# Tuning a helical minibinder against a Sulfurovum beta-lactamase

The starting design is a 91-residue minibinder whose two helices lie against a largely hydrophobic helix of its target, a beta-lactamase from Sulfurovum.

Target sequence: MKRSLTRCSVSSVWESKMQDIEIYILGGLALFTLWFIRHTINYYYGQKRKLKQLHRFAKEGDLEAQQHLAKRYRRGDMVRKSCEQAAFWYQRAAFSGDEEAKGFLQQFFENHKKRC

Starting binder: NNSIKIAKVLIILIILIKILKKIIKKKIKKLKKQEKRLEKEIKKSGNKKEKKEDKKELKELRKKLRINKKILKFAKFLEVLYIILLIIIIA

Predicted starting complex, target first:
Amino acid sequence: MKRSLTRCSVSSVWESKMQDIEIYILGGLALFTLWFIRHTINYYYGQKRKLKQLHRFAKEGDLEAQQHLAKRYRRGDMVRKSCEQAAFWYQRAAFSGDEEAKGFLQQFFENHKKRC
Amino acid sequence: NNSIKIAKVLIILIILIKILKKIIKKKIKKLKKQEKRLEKEIKKSGNKKEKKEDKKELKELRKKLRINKKILKFAKFLEVLYIILLIIIIA
């Protein structure tokens, strides 16, 4: 008495193909999600790279870079807020005649180096 | 069983997306604080040159805020999608 191997074989192949399709779809979603997370993290690292460049240009004496870096420290933009670091970079900008930097330094010293 | 394996992968993906959402929300909160501080400085400033420079910075800050909100919206979409798929598989 021959068992119906054809019936079992067709049913097994169909079930296997459905499971393979589910695995491919899940794999695609997982890869896309990891790509999305990686892309988002890379975007944030680009923001950090701009900050590193700003520090380099400010060290090289670029007045505009010094002003921007001082403002970032005063406001806590991408760095921990530090009135002392803001005063440092404003001092370098003030040597170039920047009136905003001179005004900040006056207020900073009037507040005993505690507030900006 | 394949259903169990698929459920485990979906749970892992949902957790990863939740972590990413927290990071994005923290960034958005920081950007909103910076926006408010800058708006107050622009209102207080009487120097036209300083005011013009601060308005340029405000525009850039709002652009960053818009980008982060779009990223958060897409992350929420993915989270909802994966939760729906998990419910379908459990049922």
């Amino acid at each position: 008495m021959k068992r119906s191997l054809t019936r079992c074989s067709v049913s097994s192949v169909w079930e296997s193909k459905m499971q393979d399709i589910e695995i491919y779809i899940l794999g695609g979603l997982a890869l896309f999600t990891l790509w999305f997370i990686r892309h988002t993290i890379n975007y944030y690292y680009g923001q950090k790279r701009k900050l590193k460049q700003l520090h380099r240009f400010a060290k090289e004496g670029d007045l505009e870079a010094q002003q921007h870096l001082a403002k970032r420290y005063r406001r806590g933009d991408m760095v921990r807020k530090s009135c002392e670091q803001a005063a440092f970079w404003y001092q370098r900008a003030a040597f170039s005649g920047d009136e905003e930097a001179k005004g900040f330094l006056q207020q900073f010293f009037e507040n005993h180096k505690k507030r900006c | 069983n394949n259903s169990i394996k698929i459920a485990k992968v979906l749970i892992i993906l949902i957790i990863l997306i939740k972590i990413l959402k927290k990071i994005i929300k923290k960034k958005i909160k920081k950007l909103k604080k910076q926006e408010k501080r800058l708006e107050k400085e622009i209102k207080k400033s009487g120097n036209k040159k300083e005011k013009k420079e601060d308005k340029k910075e405000l525009k850039e800050l709002r652009k960053k805020l818009r980008i982060n909100k779009k990223i958060l919206k897409f992350a929420k979409f993915l989270e909802v999608l994966y939760i729906i798929l998990l419910i379908i598989i459990i049922a």

The binder's first helix lines up nonpolar side chains along the target from L26 to Y44. Its second helix covers target F32 and F36 and reaches a charged patch around target R75.

All structures and binding outcomes here are computed, not measured. Each mutant is made from and compared with the incumbent, the best design so far.

## L13F

In the first helix, binder L13 rests against target A30 and T33. What does phenylalanine do here? The mutant is a poorer predicted binder and is dropped. F13 keeps those neighbors and adds target L34, so lost contact is not the explanation. The ring may be an awkward fit.

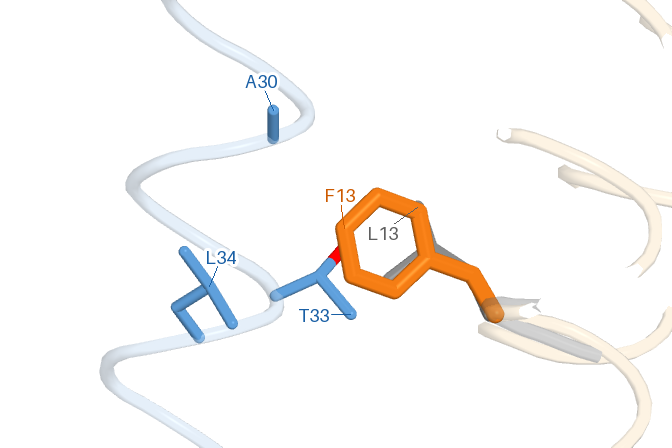
Binder L13F by target A30, T33 and L34, with the old binder overlaid on the new pose (old side chain gray, new orange, target residues blue). Each close-up shows one of several predicted models, with close polar atoms joined by dashes; the text goes by what most predictions agree on, which may be fewer bonds.

## I71F

Binder I71, in the second helix, only grazes target F36 and T40. How does phenylalanine fare here? It is predicted to be advantageous, and this mutant becomes the incumbent. F71 lies against target H39, T40 and Y43, probably reaching a surface that the shorter isoleucine leaves uncovered.

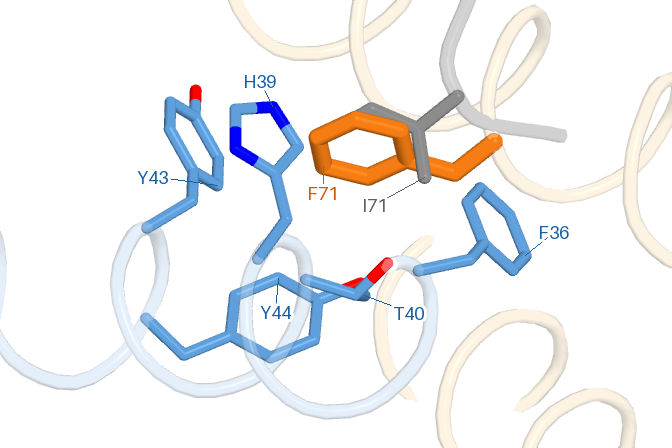
Binder I71F with target F36, H39, T40, Y43 and Y44.

## L38I, E41D and D54Y

Binder L38 touches target R75, binder E41 forms salt bridges with target R74 and R75, and binder D54 pairs with R75. What if all three change? The combination is predicted to be harmless, but the incumbent stays. I38 and D41 still engage R75, while Y54 merely brushes the arginines. A new salt bridge from binder E57 to target K71 may offset the lost charge pairs.

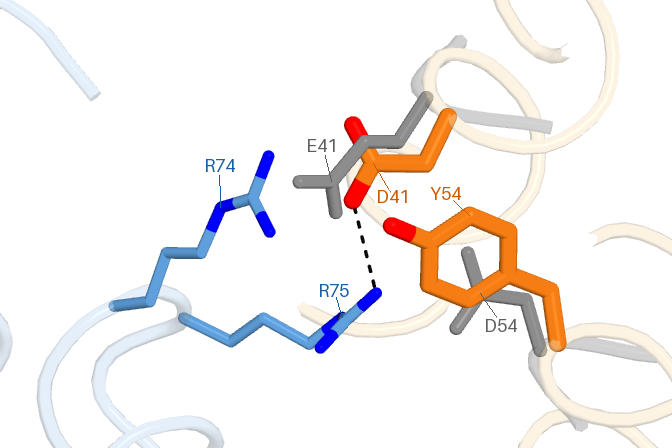
Binder E41D and D54Y beside target R74 and R75.

## L20M

Binder L20, midway along the first helix, nestles among target F36, I37 and T40. Does methionine make a difference? Predicted binding is about the same, so leucine stays. M20 trades target F36 for I41, suggesting that a flexible nonpolar chain can cover a comparable patch.

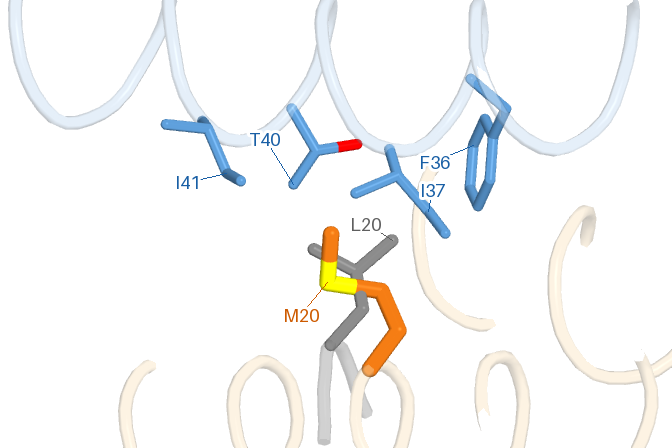
Binder L20M among target F36, I37, T40 and I41.

## L20I, A75M and L78V

Binder L20 and L78 both contact target F36, L78 also meets target F32, and binder A75 sits at the edge of F36. What comes of reshaping this cluster? The mutant is expected to be a much weaker binder and is discarded. Its placement is too uncertain to describe contacts. Extra bulk at 75 and beta-branched residues at 20 and 78 may spoil the fit, though their effects cannot be separated.

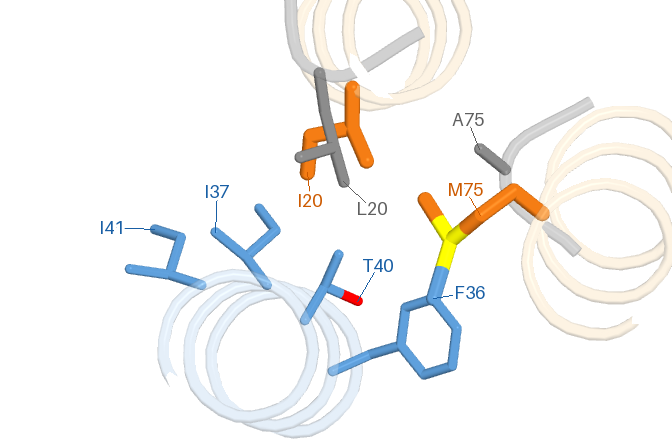
Binder L20I and A75M with target F36, I37, T40 and I41.

## I6L, E41D and F71L

Binder I6 meets target L26, binder E41 pairs with target R74 and R75, and binder F71 covers target H39, T40 and Y43. How do these substitutions add up? They are predicted to be tolerated, without displacing the incumbent. L6 keeps L26, D41 keeps R75, and L71 shifts to target F36. That alternative contact may compensate for losing the ring in this combination.

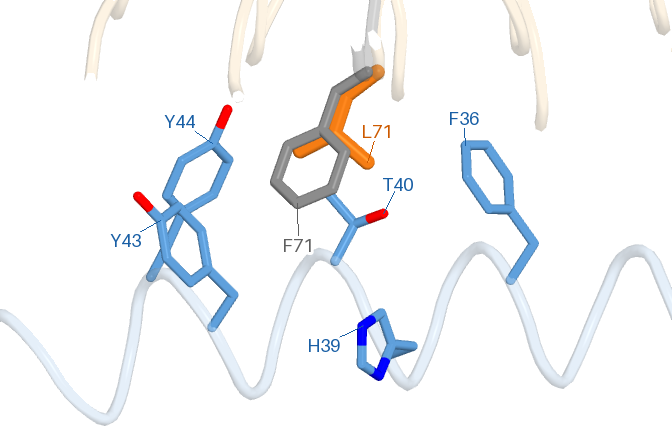
Binder F71L with target F36, H39, T40, Y43 and Y44.

## N2F, V9I and L13N

Early in the first helix, binder N2 skims target Q19 and I23, binder V9 touches target L26, and binder L13 meets target A30 and T33. What does changing them do? The set is predicted to be harmful and is left behind. F2 finds target E22, but I9 has no lasting contact and N13 hardly reaches A30. Losing nonpolar coverage at 9 and 13 is a plausible cause.

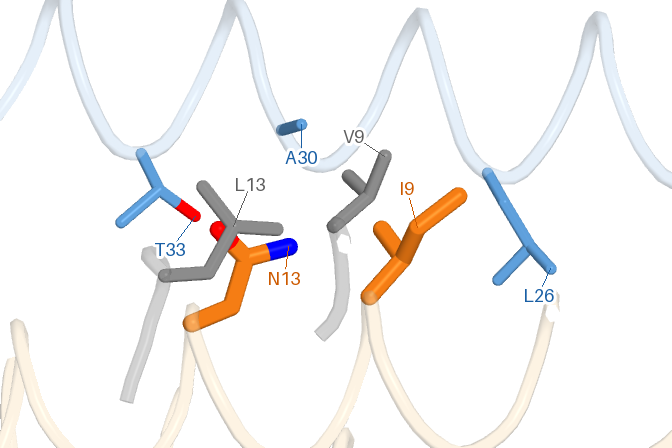
Binder L13N and V9I near target L26, A30 and T33.

## D54Y

Binder D54, in the second helix, forms a salt bridge with target R75. What does tyrosine do on its own? Predicted binding holds level, and the incumbent remains. Y54 leans on R75, while binder E41 loses its bridge to target R74. Aromatic rings can lie favorably against arginine, which may make up for the missing charge.

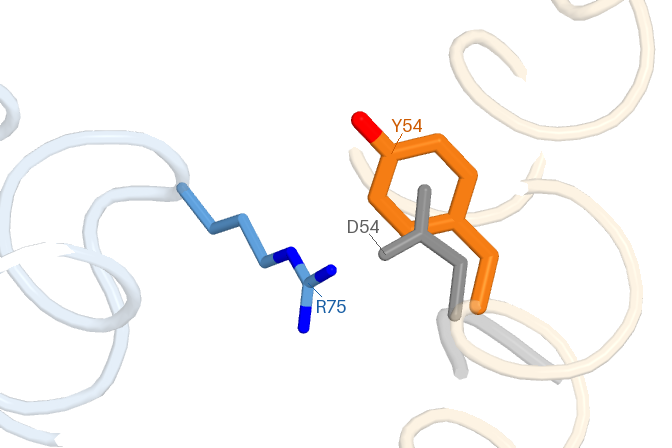
Binder D54Y beside target R75, with the old binder overlaid on the new pose.

## R37D

Late in the first helix, binder R37 hydrogen-bonds to the backbone of target R75. Does reversing its charge matter? The mutation is predicted to be harmless, though it is not adopted. D37 makes no persistent target contact, so the hydrogen bond probably contributes little overall.

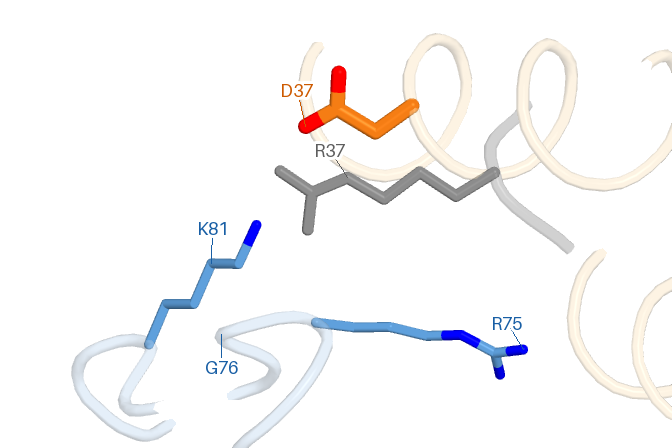
Binder R37D near target R75, G76 and K81.

## E41D

Binder E41 pairs with target R74 and R75. What if shortening this acid is the only change? The mutant is expected to bind about as well as the incumbent, which stays. D41 preserves the salt bridges, plausibly because the long arginine side chains can adjust.

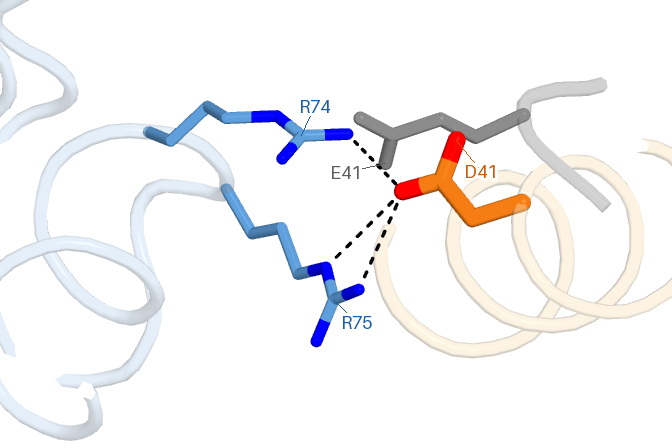
Binder E41D beside target R74 and R75.

## E53K, E57P and F71D

Binder E53 and E57 form salt bridges with target K71 and R75, respectively, while binder F71 sits against target H39, T40 and Y43. How does the second helix take these mutations? Together they are predicted to be severely damaging and are rejected. No reliable bound arrangement emerges. Any could contribute: lysine reverses a charge, proline disrupts helices, and aspartate brings a charge to a largely nonpolar surface.

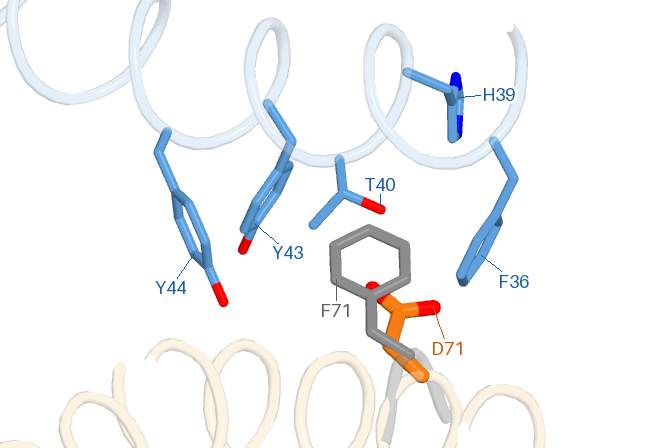
Binder F71D overlaid on the earlier design's pose, with target F36, H39, T40, Y43 and Y44.

## V9N, I24Y and L85W

Binder V9 contacts target L26, binder I24 contacts target T40, and binder L85 lightly brushes target L29. What happens with an amide and two large aromatics? This is a far poorer predicted binder, so the incumbent stands. The mutant cannot be placed with confidence. Added polarity at 9 or crowding at 24 and 85 might be responsible.

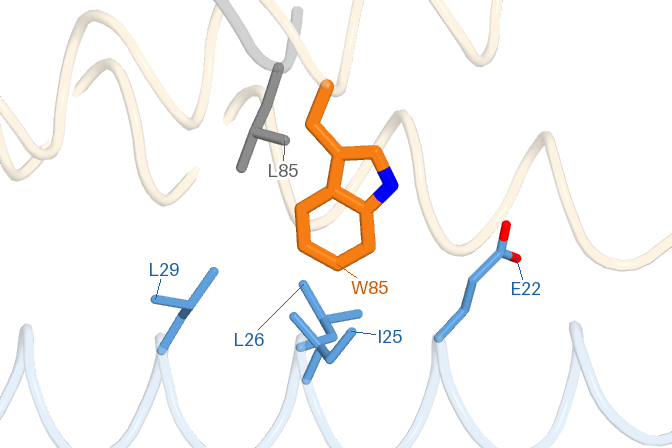
Binder L85W with target E22, I25, L26 and L29.

## E50K

Binder E50 pairs with target R74 but also lies near the like-charged target E100. How does lysine compare? It is predicted to be tolerated, with no gain to carry forward. K50 now sits near positive R74, and binder Q34 loses contact with target D77. Either charge has an unfavorable neighbor here, which may explain the tie.

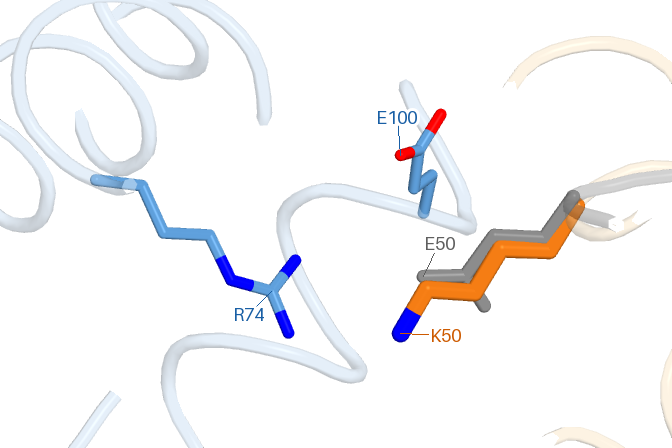
Binder E50K with target R74 and E100.

## E50D

What if binder E50, between target R74 and E100, keeps its charge but gets shorter? Predicted binding changes little, and glutamate stays. D50 loses the salt bridge and remains close to E100, suggesting again that this bridge is dispensable.

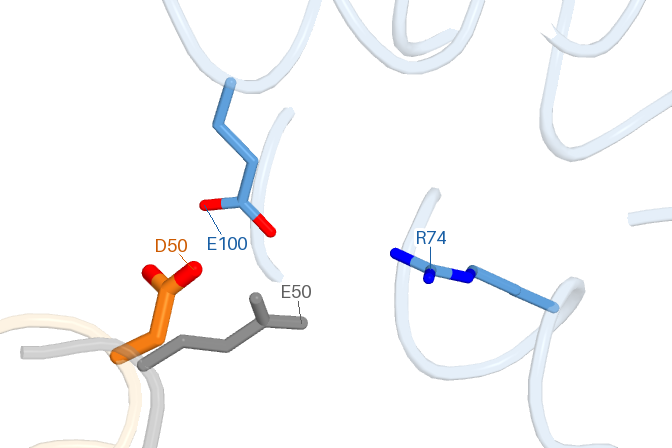
Binder E50D with target R74 and E100.

## I23V

In the incumbent, binder I23 makes only glancing contact with target Y44. Does trimming it to valine register? The mutant is expected to be neither a stronger nor a weaker binder and is not kept. V23 grazes Y44 just as lightly, so the missing carbon probably does little at the interface.

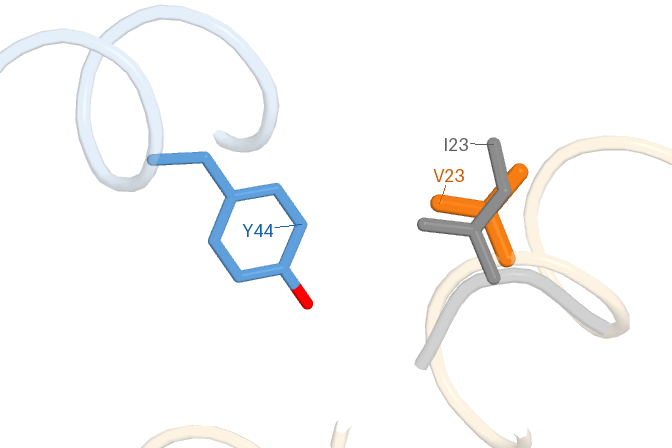
Binder I23V beside target Y44.

## N2M, Q34V and Y82H

Binder N2 skims target Q19 and I23. Binder Q34 touches target D77 and hydrogen-bonds to the backbone of target G76. Binder Y82 lies against target L29 and T33, hydrogen-bonding to T33 and the L29 backbone. What follows from replacing all three?

The mutant is expected to be a much stronger binder and becomes the incumbent. M2 has no stable target contact, V34 rests against target R75 and D77, and H82 retains the packing and the T33 hydrogen bond.

Elsewhere, binder L13, L20 and R37 gain packing against target L34, I41 and R75, respectively. Binder V9 and L10 let go of target L26, and binder L13 leaves target T33. Smaller side chains at 34 and 82 may let the helices settle more snugly, but no single mutation can be credited.

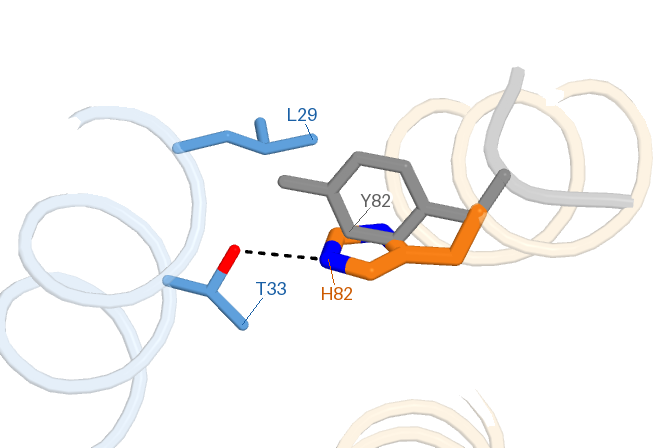
Binder Y82H beside target L29 and T33.

## V80T

Binder V80, in the second helix, has no consistent partner on the target. Does a polar residue of similar shape change anything? Threonine is predicted to be harmless, and the incumbent is retained. T80 also stays clear of the target, which probably explains the result, although binder V34 loses contact with target R75.

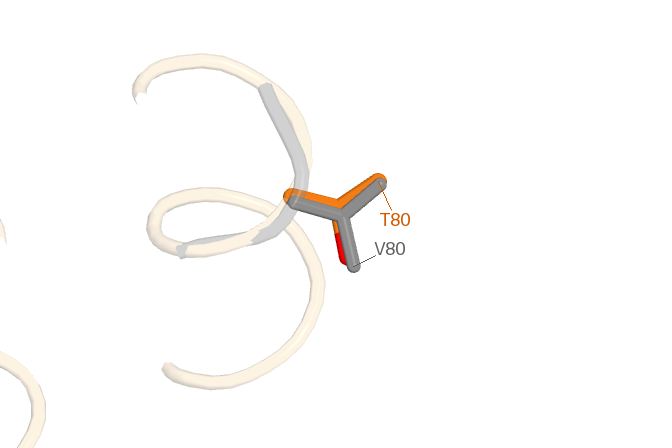
Binder V80T, with no target residue close enough to draw.

## L16N, E53K and F71L

Binder L16 grazes target L34 and I37, binder E53 lies near target E100, and binder F71 covers target H39, T40 and Y43. How does this trio of mutations fare? It is predicted to be very harmful and is set aside.

N16 just reaches I37, K53 approaches the like-charged target K71, and L71 meets target F36 and Y43. Binder N68 also stops packing against target Y44. Since F71L is tolerated in an earlier combination, polarity at 16 or repulsion at 53 may matter, although the background differs.

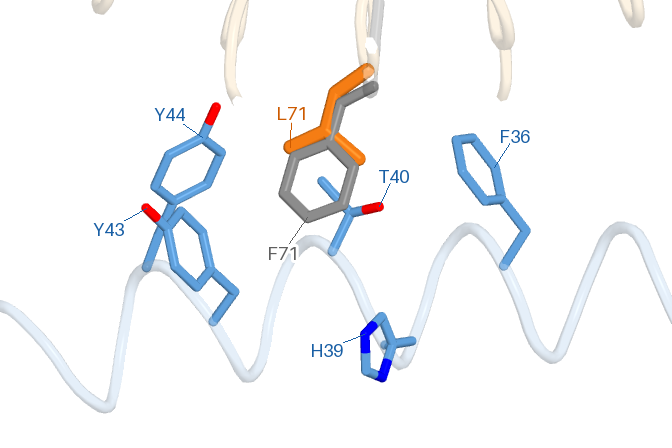
Binder F71L among target F36, H39, T40, Y43 and Y44.

## I6W, L38W and K64V

Binder I6 touches target L26, binder L38 now only brushes target R75, and binder K64 sits near the like-charged target R72. What do two tryptophans and a valine bring? The mutant is expected to be a weaker binder and is not kept.

W6 contacts target L26 and G27, W38 lies against R75, and V64 skims target Y43 and Q47. Binder I89 gains target L26, but binder V34 loses R75 and binder E57 loses its bridge to target K71. The bulky rings may create contacts at the expense of better ones.

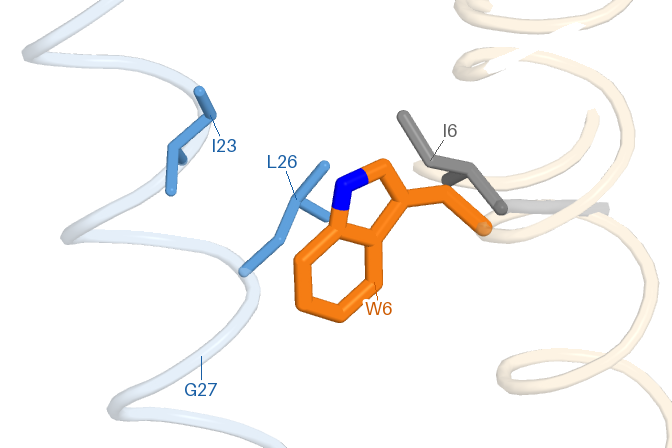
Binder I6W with target I23, L26 and G27.

## The final design and what the target wants

The best design overall carries N2M, Q34V, I71F and Y82H. It is a far better predicted binder than the start, with a confidently modelled interface.

Final binder: NMSIKIAKVLIILIILIKILKKIIKKKIKKLKKVEKRLEKEIKKSGNKKEKKEDKKELKELRKKLRINKKFLKFAKFLEVLHIILLIIIIA

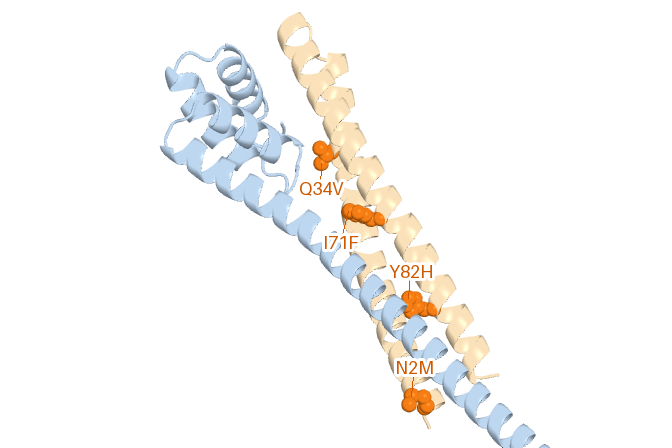
The whole final complex, with the target pale blue, the binder pale orange and side chains that differ from the start as orange spheres.

The predictions favor a continuous nonpolar face along the target helix from L26 to Y44. Medium-sized aliphatic residues at binder positions 6, 13, 17, 20 and 24 supply one side, with methionine also accepted at 20. On the other, binder F74, A75 and L78 surround target F36, and binder N68 hydrogen-bonds to target Y44.

Phenylalanine at binder 71 is the only individually isolated predicted gain, although leucine is tolerated in one combination. Valine at 34 and histidine at 82 are favored as a package with methionine at 2.

Target K71, R74 and R75 are met by acids at binder 41, 54 and 57. This region appears forgiving, since single mutations at binder 37, 41, 50 and 54 leave predicted binding about the same.

The predictions argue against phenylalanine at binder 13. Less certainly, because the mutations come in groups, they disfavor asparagine or aspartate in place of the hydrophobic face's residues, added bulk along the interface, reshaping the cluster around target F36, lysine at binder 53 and proline within a helix. Fit appears to matter more to this target than extra contact.